# Reading an antibody interface on a glycogen-binding domain

The surface this antibody Fv covers is a patch of strands and loops, mixing acidic side chains, exposed backbone and hydrophobic groups. It belongs to a bacterial AMP-activated protein kinase glycogen-binding domain-containing protein.

Target sequence: MAETPQKPKKVRFEYPVPAGEVLLVGDFTQWESVVIKLKRGRKTAWQVDVSLSPGRYEYRFIVDGTWTDDPACDSRSPNEFGGVNCVRVVT

Starting design: VH: EVKLVESGGGLVKPGGSLKLSCAASGFNFRIWQMSWVRQTPEKRLEWVATINGNGSTIYSLDSVKGRFTFFRDNARNTLYLQMSSLRSEDTAMYFCSRENQEFYLEYWGQGTLVTVSS VL: DVLMTQTPLSLPVGLGDQASISCRSSQSLLDSNGNTNLEWYLQKPGQSPKLLIYKVSNRASGVPDRFSGSGSGTDFTLKISRVEAEDLGVYYCFQGSFYPRTFGGGTKLEIK

Structure prediction before any mutation:
Amino acid sequence: MAETPQKPKKVRFEYPVPAGEVLLVGDFTQWESVVIKLKRGRKTAWQVDVSLSPGRYEYRFIVDGTWTDDPACDSRSPNEFGGVNCVRVVT
Amino acid sequence: EVKLVESGGGLVKPGGSLKLSCAASGFNFRIWQMSWVRQTPEKRLEWVATINGNGSTIYSLDSVKGRFTFFRDNARNTLYLQMSSLRSEDTAMYFCSRENQEFYLEYWGQGTLVTVSS
Amino acid sequence: DVLMTQTPLSLPVGLGDQASISCRSSQSLLDSNGNTNLEWYLQKPGQSPKLLIYKVSNRASGVPDRFSGSGSGTDFTLKISRVEAEDLGVYYCFQGSFYPRTFGGGTKLEIK
């Protein structure tokens, strides 16, 4: 029996380090298939809001065309390439 | 499916120039680091250069700095190597490679042969 | 530059035998992030190189479990537990920890 879909929520992603371009990729973008562009915020932070249903999501940033860990994430999961992905849980 | 195809190799005299291309398909080209690797007639492999996805950062062998220019055209999904002041030691099969998320040389083209000979 | 020294240069083996290839670096491959970026590549006759092992001991996708990597610091080993005909070719170790990134000289695996 399928569960009732939960309502998407506005989820903020931030990258607090200076860069020329910051992109977000993850299981919700089907990784490299779609990229989400972050915008420069007023306090020099890069940020974007993404609509995500409650659940567990793995992600990384691509900073100036280099795949990069989110330095602020609390939880990480091994990836299939010997590195880690960041984990975001939406409740 | 990831596909890389090098072209532009040929026979050239010392001091000459060549422009190599690496045509990419089957992936989102602009978000991946790319490398050039060459294989000498003695079958030694030599990493030549790495370029990040937006082309803003390039690492290369000191021996090719000032002679080789590395760039990419992300609108055309093509990696380029402009060679000048070629020397006999530049004779090699030139491969392009797409790196993965952890910067391993995961996908390789078939190579293009550059021969520098009088 | 980090010099990568492979031994032996040529390795004749019988089918089903174990093969062992050594790679030694001129300095530790442990980088400032705690990663040891030692990789192994196989180039089969007439083909481009193909990634086998990354970060010393991890098999790339589709690589059979008869391939195993080990080592640390400056000394690394690739083992093939039961050599098959499709394993013929030249094996290269590679360090990605420091620029310029460098390959070993190669080890040719041959069936005797």
């Amino acid at each position: 029996m399928a569960e009732t879909p939960q309502k998407p929520k506005k989820v903020r992603f931030e990258y607090p380090v200076p860069a020329g371009e910051v992109l977000l990729v993850g299981d919700f973008t089907q990784w490299e298939s779609v990229v989400i562009k972050l915008k420069r915020g007023r306090k020099t932070a890069w940020q974007v809001d993404v609509s995500l249903s409650p659940g567990r999501y793995e992600y990384r940033f691509i900073v100036d065309g280099t795949w990069t860990d989110d330095p602020a994430c609390d939880s990480r999961s091994p990836n299939e390439f010997g590195g880690v992905n960041c984990v975001r849980v939406v409740t | 499916e990831v596909k890389l195809v090098e072209s532009g190799g040929g026979l050239v005299k010392p001091g000459g120039s060549l422009k190599l291309s690496c045509a990419a398909s089957g992936f989102n080209f602009r978000i991946w680091q790319m490398s050039w690797v060459r294989q000498t007639p003695e079958k030694r492999l030599e990493w030549v250069a790495t370029i990040n996805g937006n082309g803003s950062t390039i690492y290369s062998l000191d021996s090719v700095k000032g002679r080789f220019t590395f760039f990419r055209d992300n609108a055309r999904n093509t990696l380029y190597l402009q060679m000048s002041s070629l020397r006999s030691e530049d004779t090699a099969m030139y491969f392009c490679s797409r790196e993965n998320q952890e910067f391993y040389l995961e996908y390789w083209g078939q190579g293009t042969l550059v021969t520098v000979s009088s | 530059d980090v010099l990568m020294t492979q031994t032996p240069l040529s390795l004749p083996v019988g089918l089903g035998d174990q093969a062992s290839i050594s790679c030694r670096s001129s300095q530790s491959l442990l980088d400032s992030n705690g990663n040891t970026n030692l990789e192994w590549y196989l180039q089969k006759p007439g083909q481009s190189p193909k990634l086998l092992i990354y970060k010393v001991s991890n098999r790339a996708s589709g690589v059979p479990d008869r391939f195993s990597g080990s080592g640390s610091g400056t000394d690394f080993t690739l083992k093939i537990s039961r050599v098959e005909a499709e394993d013929l070719g030249v094996y290269y170790c590679f360090q990605g920890s420091f620029y310029p990134r460098t390959f070993g000289g190669g080890t040719k695996l041959e069936i005797k």

Every structure and outcome here is computed, and none is measured at the bench. H: and L: mark the binder's heavy and light chains, target residues have no prefix, and numbering is sequential along each chain. Each mutant is built on the running best, and its substitutions carry forward only if it takes that place.

## H:N28→K

Should H:N28→K go into the affinity-maturation round?

Prediction: Yes; it seems to boost binding and becomes the running best. The asparagine hydrogen-bonds to the E32 backbone, whereas lysine only grazes E32 and S33, and H:Q33 now nestles against T66. A positive charge near acidic E32 may outweigh the lost bond.

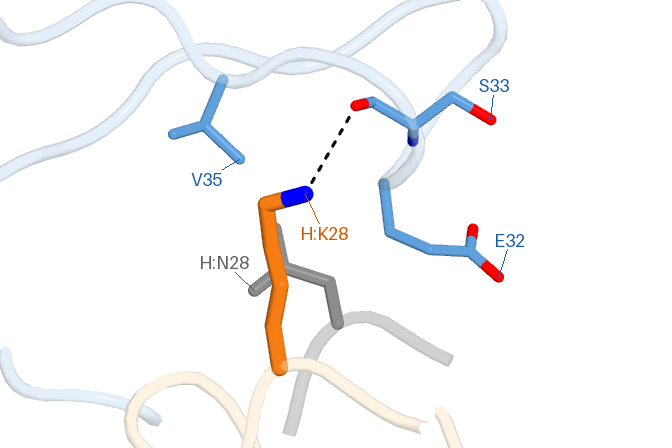
H:N28→K near E32, S33 and V35, with the old side chain gray, the new one orange and target residues blue. Only one of the repeated predictions is pictured each time, with dashes for its possible hydrogen bonds; the discussion ignores those that don't recur across predictions.

## H:N52→D

Does H:N52→D damage binding?

Prediction: It does; modelled binding suffers. The hydrogen bond to the D64 backbone disappears, as does H:Q33's packing against T66. Aspartate cannot donate that bond, and its charge probably sits poorly beside D64.

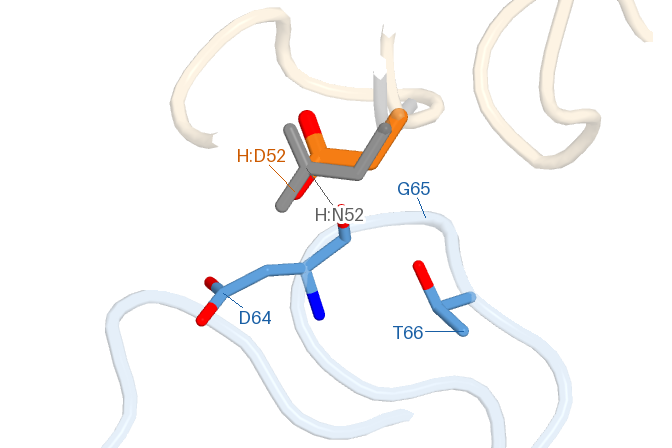
H:N52→D beside D64, G65 and T66.

## H:R30→K + H:Q33→S + H:F103→G

How would H:R30→K + H:Q33→S + H:F103→G change engagement with the target?

Prediction: Computed engagement weakens sharply. Lysine preserves the salt bridge to E21, but serine gives up the hydrogen bond to T66, and glycine loses phenylalanine's packing there. Uncovering T66 is a plausible cause.

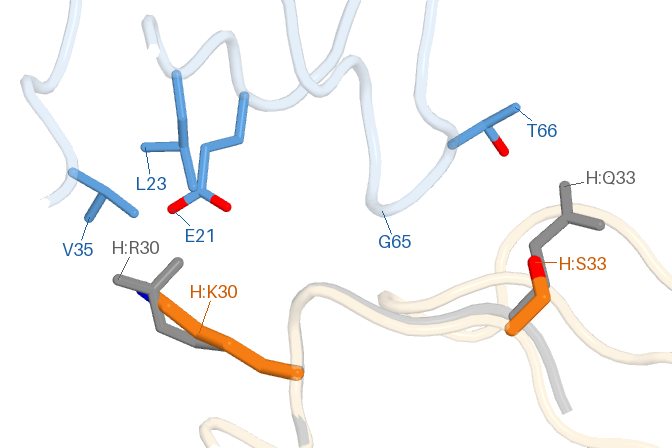
H:R30→K + H:Q33→S with E21, G65 and T66.

## H:I31→V + H:N52→Q + H:S56→Y

How does H:I31→V + H:N52→Q + H:S56→Y compare with the running best?

Prediction: It probably underperforms, by a wide margin. Valine keeps I62 and W67 but loses E32. Glutamine trades the D64 backbone bond for packing on D64 and a bond to T66, while tyrosine finds no lasting partner. The blame cannot be apportioned.

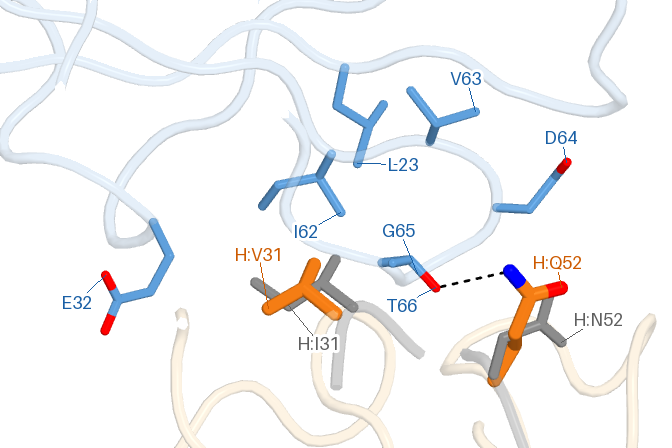
H:I31→V + H:N52→Q among E32, I62, D64 and T66.

## H:I31→P + L:Y54→D + L:K55→E

Does H:I31→P + L:Y54→D + L:K55→E gain or lose affinity?

Prediction: It loses much of its expected affinity. The original residues hydrogen-bond to W67, E80 and G82, but the mutant cannot be placed reliably. Proline may distort its loop, and two new carboxylates may repel this acidic surface.

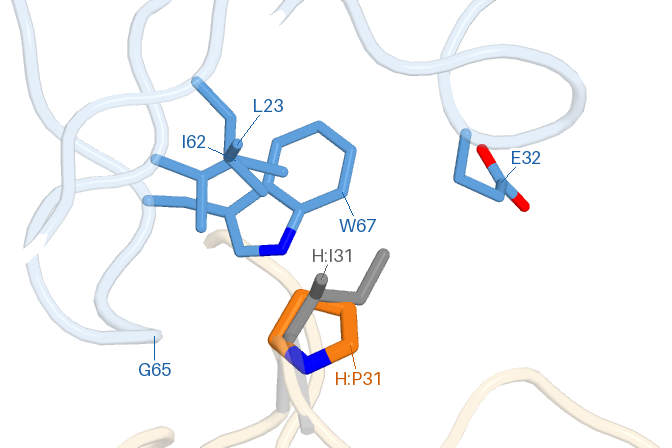
H:I31→P laid onto the earlier design's pose, near E32, I62 and W67.

## H:Q33→N + H:S56→R + H:F103→N

Does the antibody bind better with H:Q33→N + H:S56→R + H:F103→N?

Prediction: No, predicted binding is far worse. H:N33 still hydrogen-bonds to T66, but neither new asparagine packs against it, and arginine merely brushes G20. Hydrogen bonding alone may not satisfy T66.

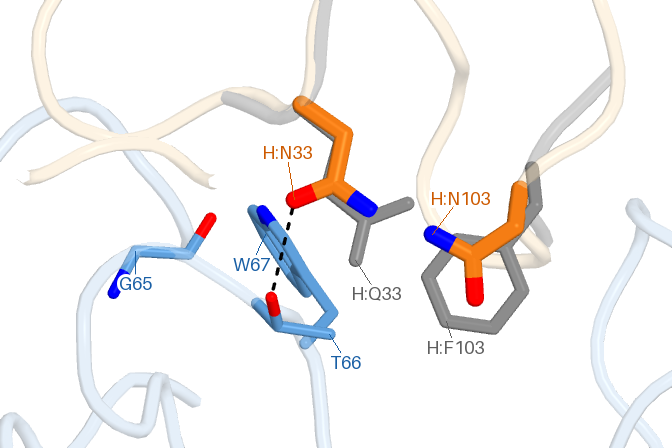
H:Q33→N + H:F103→N around G65, T66 and W67.

## L:N58→Y

Does L:N58→Y belong in the affinity-maturation round?

Prediction: It is optional; binding seems unaffected, and the running best stands. Neither side chain holds a contact with the target here, which probably explains the indifference.

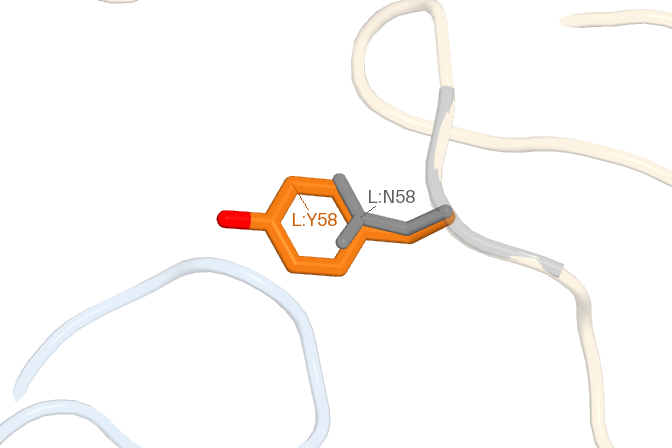
L:N58→Y, with no target residue close enough to draw.

## H:R30→K + H:N100→P + L:Y54→H

Does H:R30→K + H:N100→P + L:Y54→H harm binding?

Prediction: It does; computed binding suffers badly. Proline and histidine both rest against F81, but the E21 salt bridge and tyrosine's bond to the E80 backbone vanish. H:Q33 also releases T66, and H:G53 releases D64. Since lysine reaches E21 in an earlier mutant, these losses suggest a broader shift.

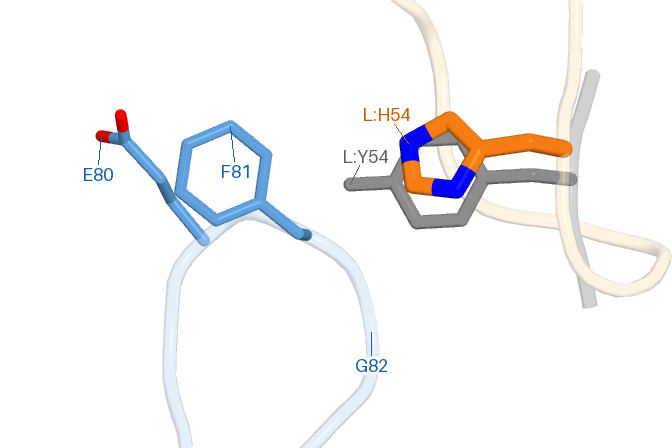
L:Y54→H beside E80, F81 and G82.

## H:R30→P + H:N100→Q + H:F103→L

What would H:R30→P + H:N100→Q + H:F103→L do to engagement?

Prediction: It greatly weakens modelled engagement. Proline cannot pair with E21, and leucine leaves T66 to join the new glutamine against F81. H:Q101 and H:E102 gain contacts, apparently too little to offset the lost salt bridge and the broken bonds from H:Q33 to T66 and H:G53 to D64.

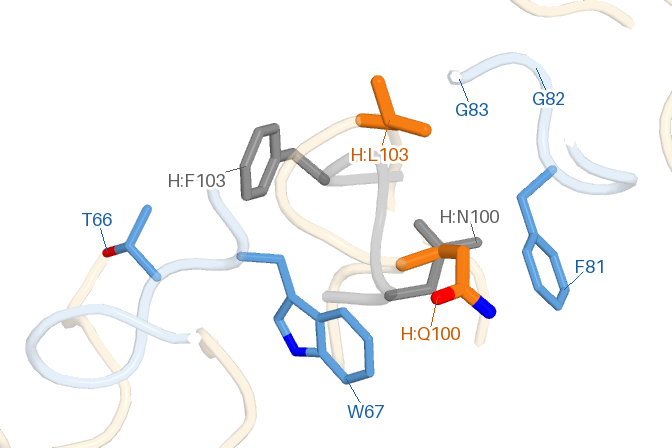
H:N100→Q + H:F103→L near T66, W67 and F81.

## H:N52→A + H:N100→D

How does H:N52→A + H:N100→D fare against the running best?

Prediction: It probably falls far short. Position H:100 only skims F81 either way. Alanine forfeits the bond to D64, and H:G53 and H:N54 lose their backbone bonds to it too, suggesting that H:N52 helps organize this loop.

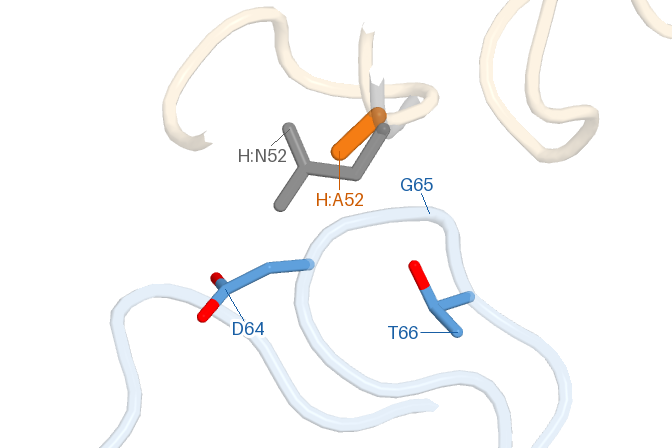
H:N52→A beside D64, G65 and T66.

## H:R30→P + H:I31→V + H:N54→G

Is affinity gained or lost with H:R30→P + H:I31→V + H:N54→G?

Prediction: Expected affinity drops steeply. No trustworthy arrangement emerges, so the new contacts are unknown. Removing the side chains that bridge to E21 and hydrogen-bond to D64 could loosen two loops at once.

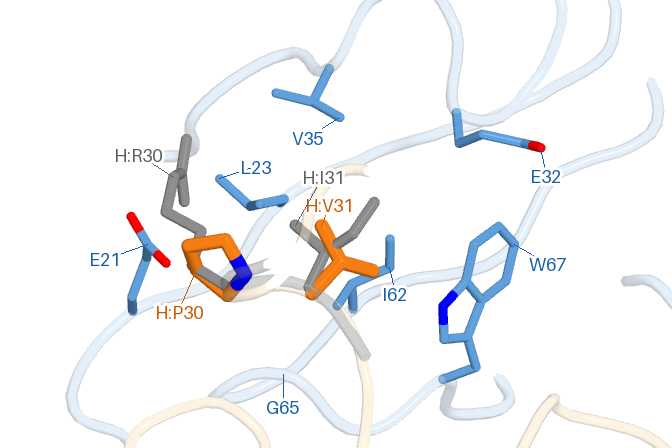
H:R30→P + H:I31→V laid onto the earlier design's pose, near E21, I62 and W67.

## H:N100→P + H:Q101→L + H:Y104→M

Is binding better with H:N100→P + H:Q101→L + H:Y104→M?

Prediction: No, it is computed to be much worse. In the running best, H:Q101 lies against W67 and F81, and H:Y104 hydrogen-bonds to the F81 backbone. The mutant's placement is too uncertain for contacts to explain the result.

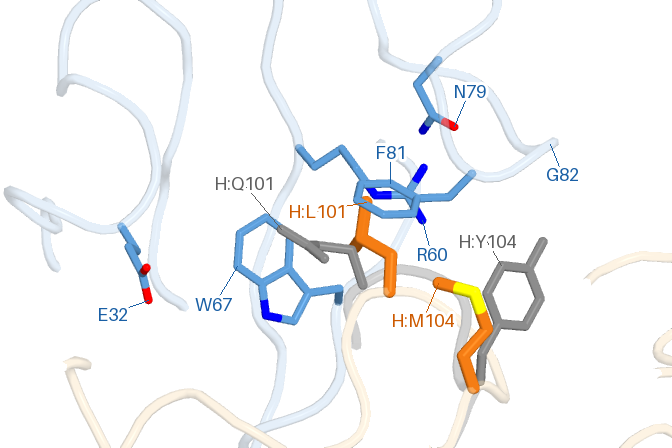
H:Q101→L + H:Y104→M with R60, W67 and F81.

## H:I31→L + L:N33→D + L:N58→Y

Should affinity maturation take up H:I31→L + L:N33→D + L:N58→Y?

Prediction: Yes; modelled binding improves, and all three enter the running best. Leucine retains E32, I62 and the backbone bond to W67 while also reaching V35, and H:K28 gains a bond to the E32 backbone. Neither light-chain position has a steady target partner, so leucine's hydrophobic fit is the likeliest explanation, though it is never tested alone.

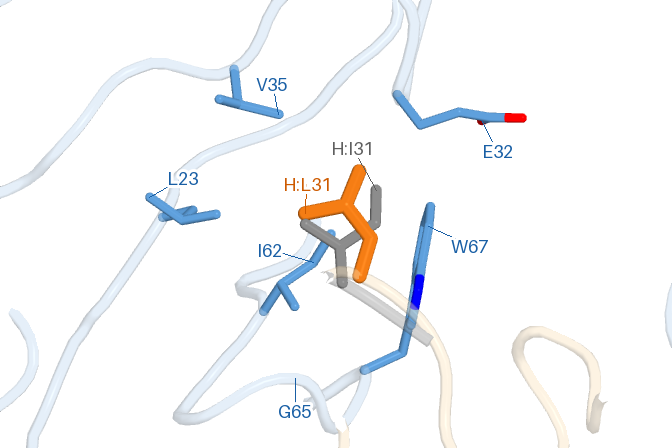
H:I31→L among E32, V35, I62 and W67.

## H:L31→W + H:G53→F + H:Y104→H

Is binding damaged by H:L31→W + H:G53→F + H:Y104→H?

Prediction: It is; predicted binding suffers severely, and no dependable pose results. H:L31 fits against V35 and I62, and H:G53 pairs with the backbones of D64 and G65, so large rings may crowd both sites. H:Y104 has only a glancing contact with F81 to lose.

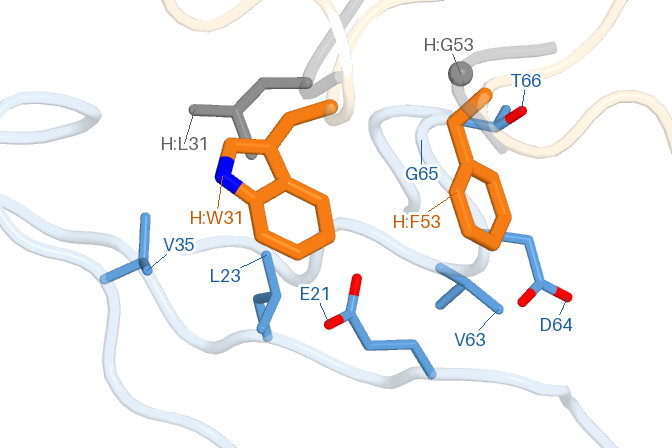
H:L31→W + H:G53→F laid onto the earlier design's pose, near V35, D64 and G65.

## H:Y104→L + L:Y54→S

How would H:Y104→L + L:Y54→S alter engagement?

Prediction: It strengthens computed engagement, and the pair joins the running best. Leucine packs against F81, which H:Y104 only skims. Serine gives up tyrosine's F81 packing and E80 bond, and hydrogen-bonds to the F81 backbone instead. L:Y58 now reaches F81, H:Q101 bonds to R60 and H:E102 packs against N79, although L:K55 loses its bond to G82. The smaller side chains may together let F81 settle in more closely.

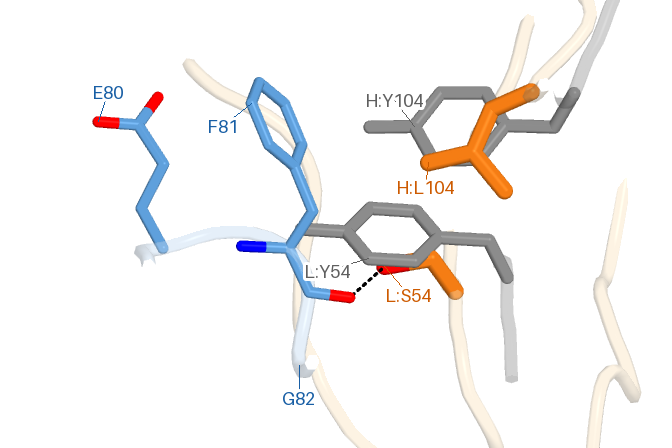
H:Y104→L + L:Y54→S around E80, F81 and G82.

## H:W32→E + L:K55→S

Does affinity rise or fall with H:W32→E + L:K55→S?

Prediction: Expected affinity falls a long way, and the binding geometry becomes uncertain. H:W32 leans on target E32 and W67, and L:K55 on G82. Replacing a broad ring with an acid beside another acid is probably costly, and losing lysine may compound it.

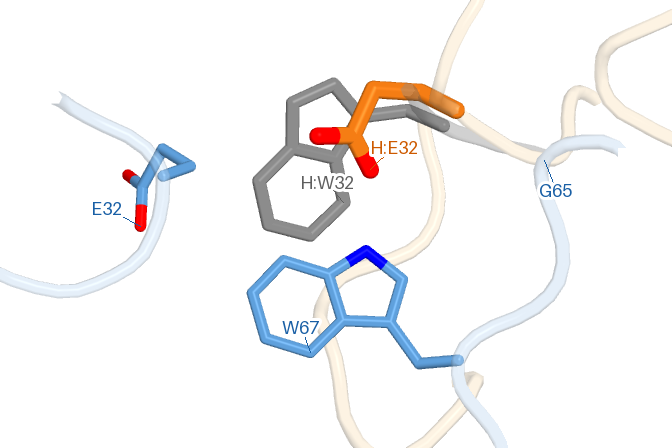
H:W32→E laid onto the earlier design's pose, near target E32, G65 and W67.

## H:L31→E

Does the antibody hold its target better with H:L31→E?

Prediction: No, modelled binding is far worse, with no convincing placement. Leucine covers nonpolar V35 and I62, where a carboxylate would probably shed water without finding a compensating partner.

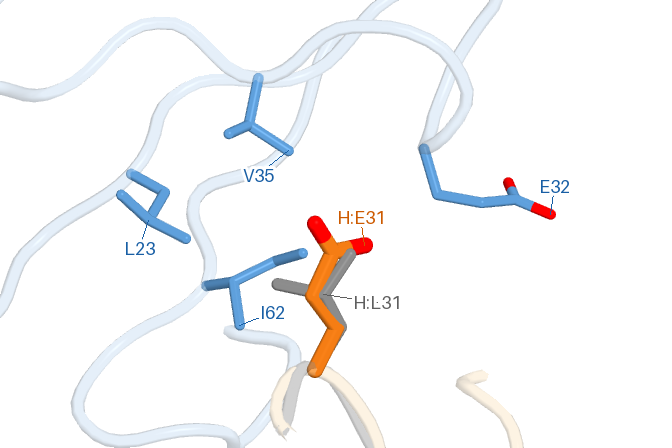
H:L31→E laid onto the earlier design's pose, near L23, E32, V35 and I62.

## What this target wants

The overall best design carries H:N28→K + H:I31→L + H:Y104→L + L:N33→D + L:Y54→S + L:N58→Y. It is predicted to bind far better than the start, with a confidently modelled interface.

Final design: VH: EVKLVESGGGLVKPGGSLKLSCAASGFKFRLWQMSWVRQTPEKRLEWVATINGNGSTIYSLDSVKGRFTFFRDNARNTLYLQMSSLRSEDTAMYFCSRENQEFLLEYWGQGTLVTVSS VL: DVLMTQTPLSLPVGLGDQASISCRSSQSLLDSDGNTNLEWYLQKPGQSPKLLISKVSYRASGVPDRFSGSGSGTDFTLKISRVEAEDLGVYYCFQGSFYPRTFGGGTKLEIK

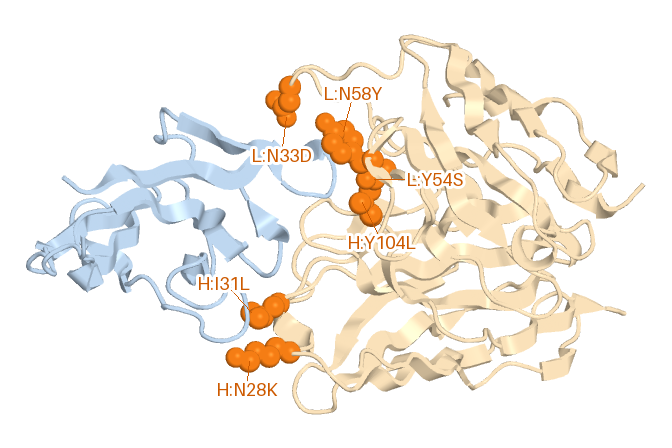
The whole final complex, with the target pale blue, the binder pale orange and side chains that differ from the start as orange spheres.

In the first heavy-chain loop, the predictions favor positive side chains at H:28 and H:30, near E32 and E21, and leucine at H:31 against V35 and I62. They retain aromatic H:W32 on W67, with polar H:Q33 and aromatic H:F103 sharing T66. Along D64 and G65, they favor the compact hydrogen-bonding run of H:N52, H:G53 and H:N54.

Around F81, the favored combination is aliphatic H:L104, small polar L:S54 and aromatic L:Y58, alongside H:Q101. H:E102 supplies a salt bridge to R60, though its importance is untested.

The clearest things to avoid are acids at H:31 and H:52, each predicted to hurt on its own. Loop prolines, bulky rings at H:31 and H:53, and smaller side chains around T66 also look unfavorable, but that evidence comes only from combined substitutions.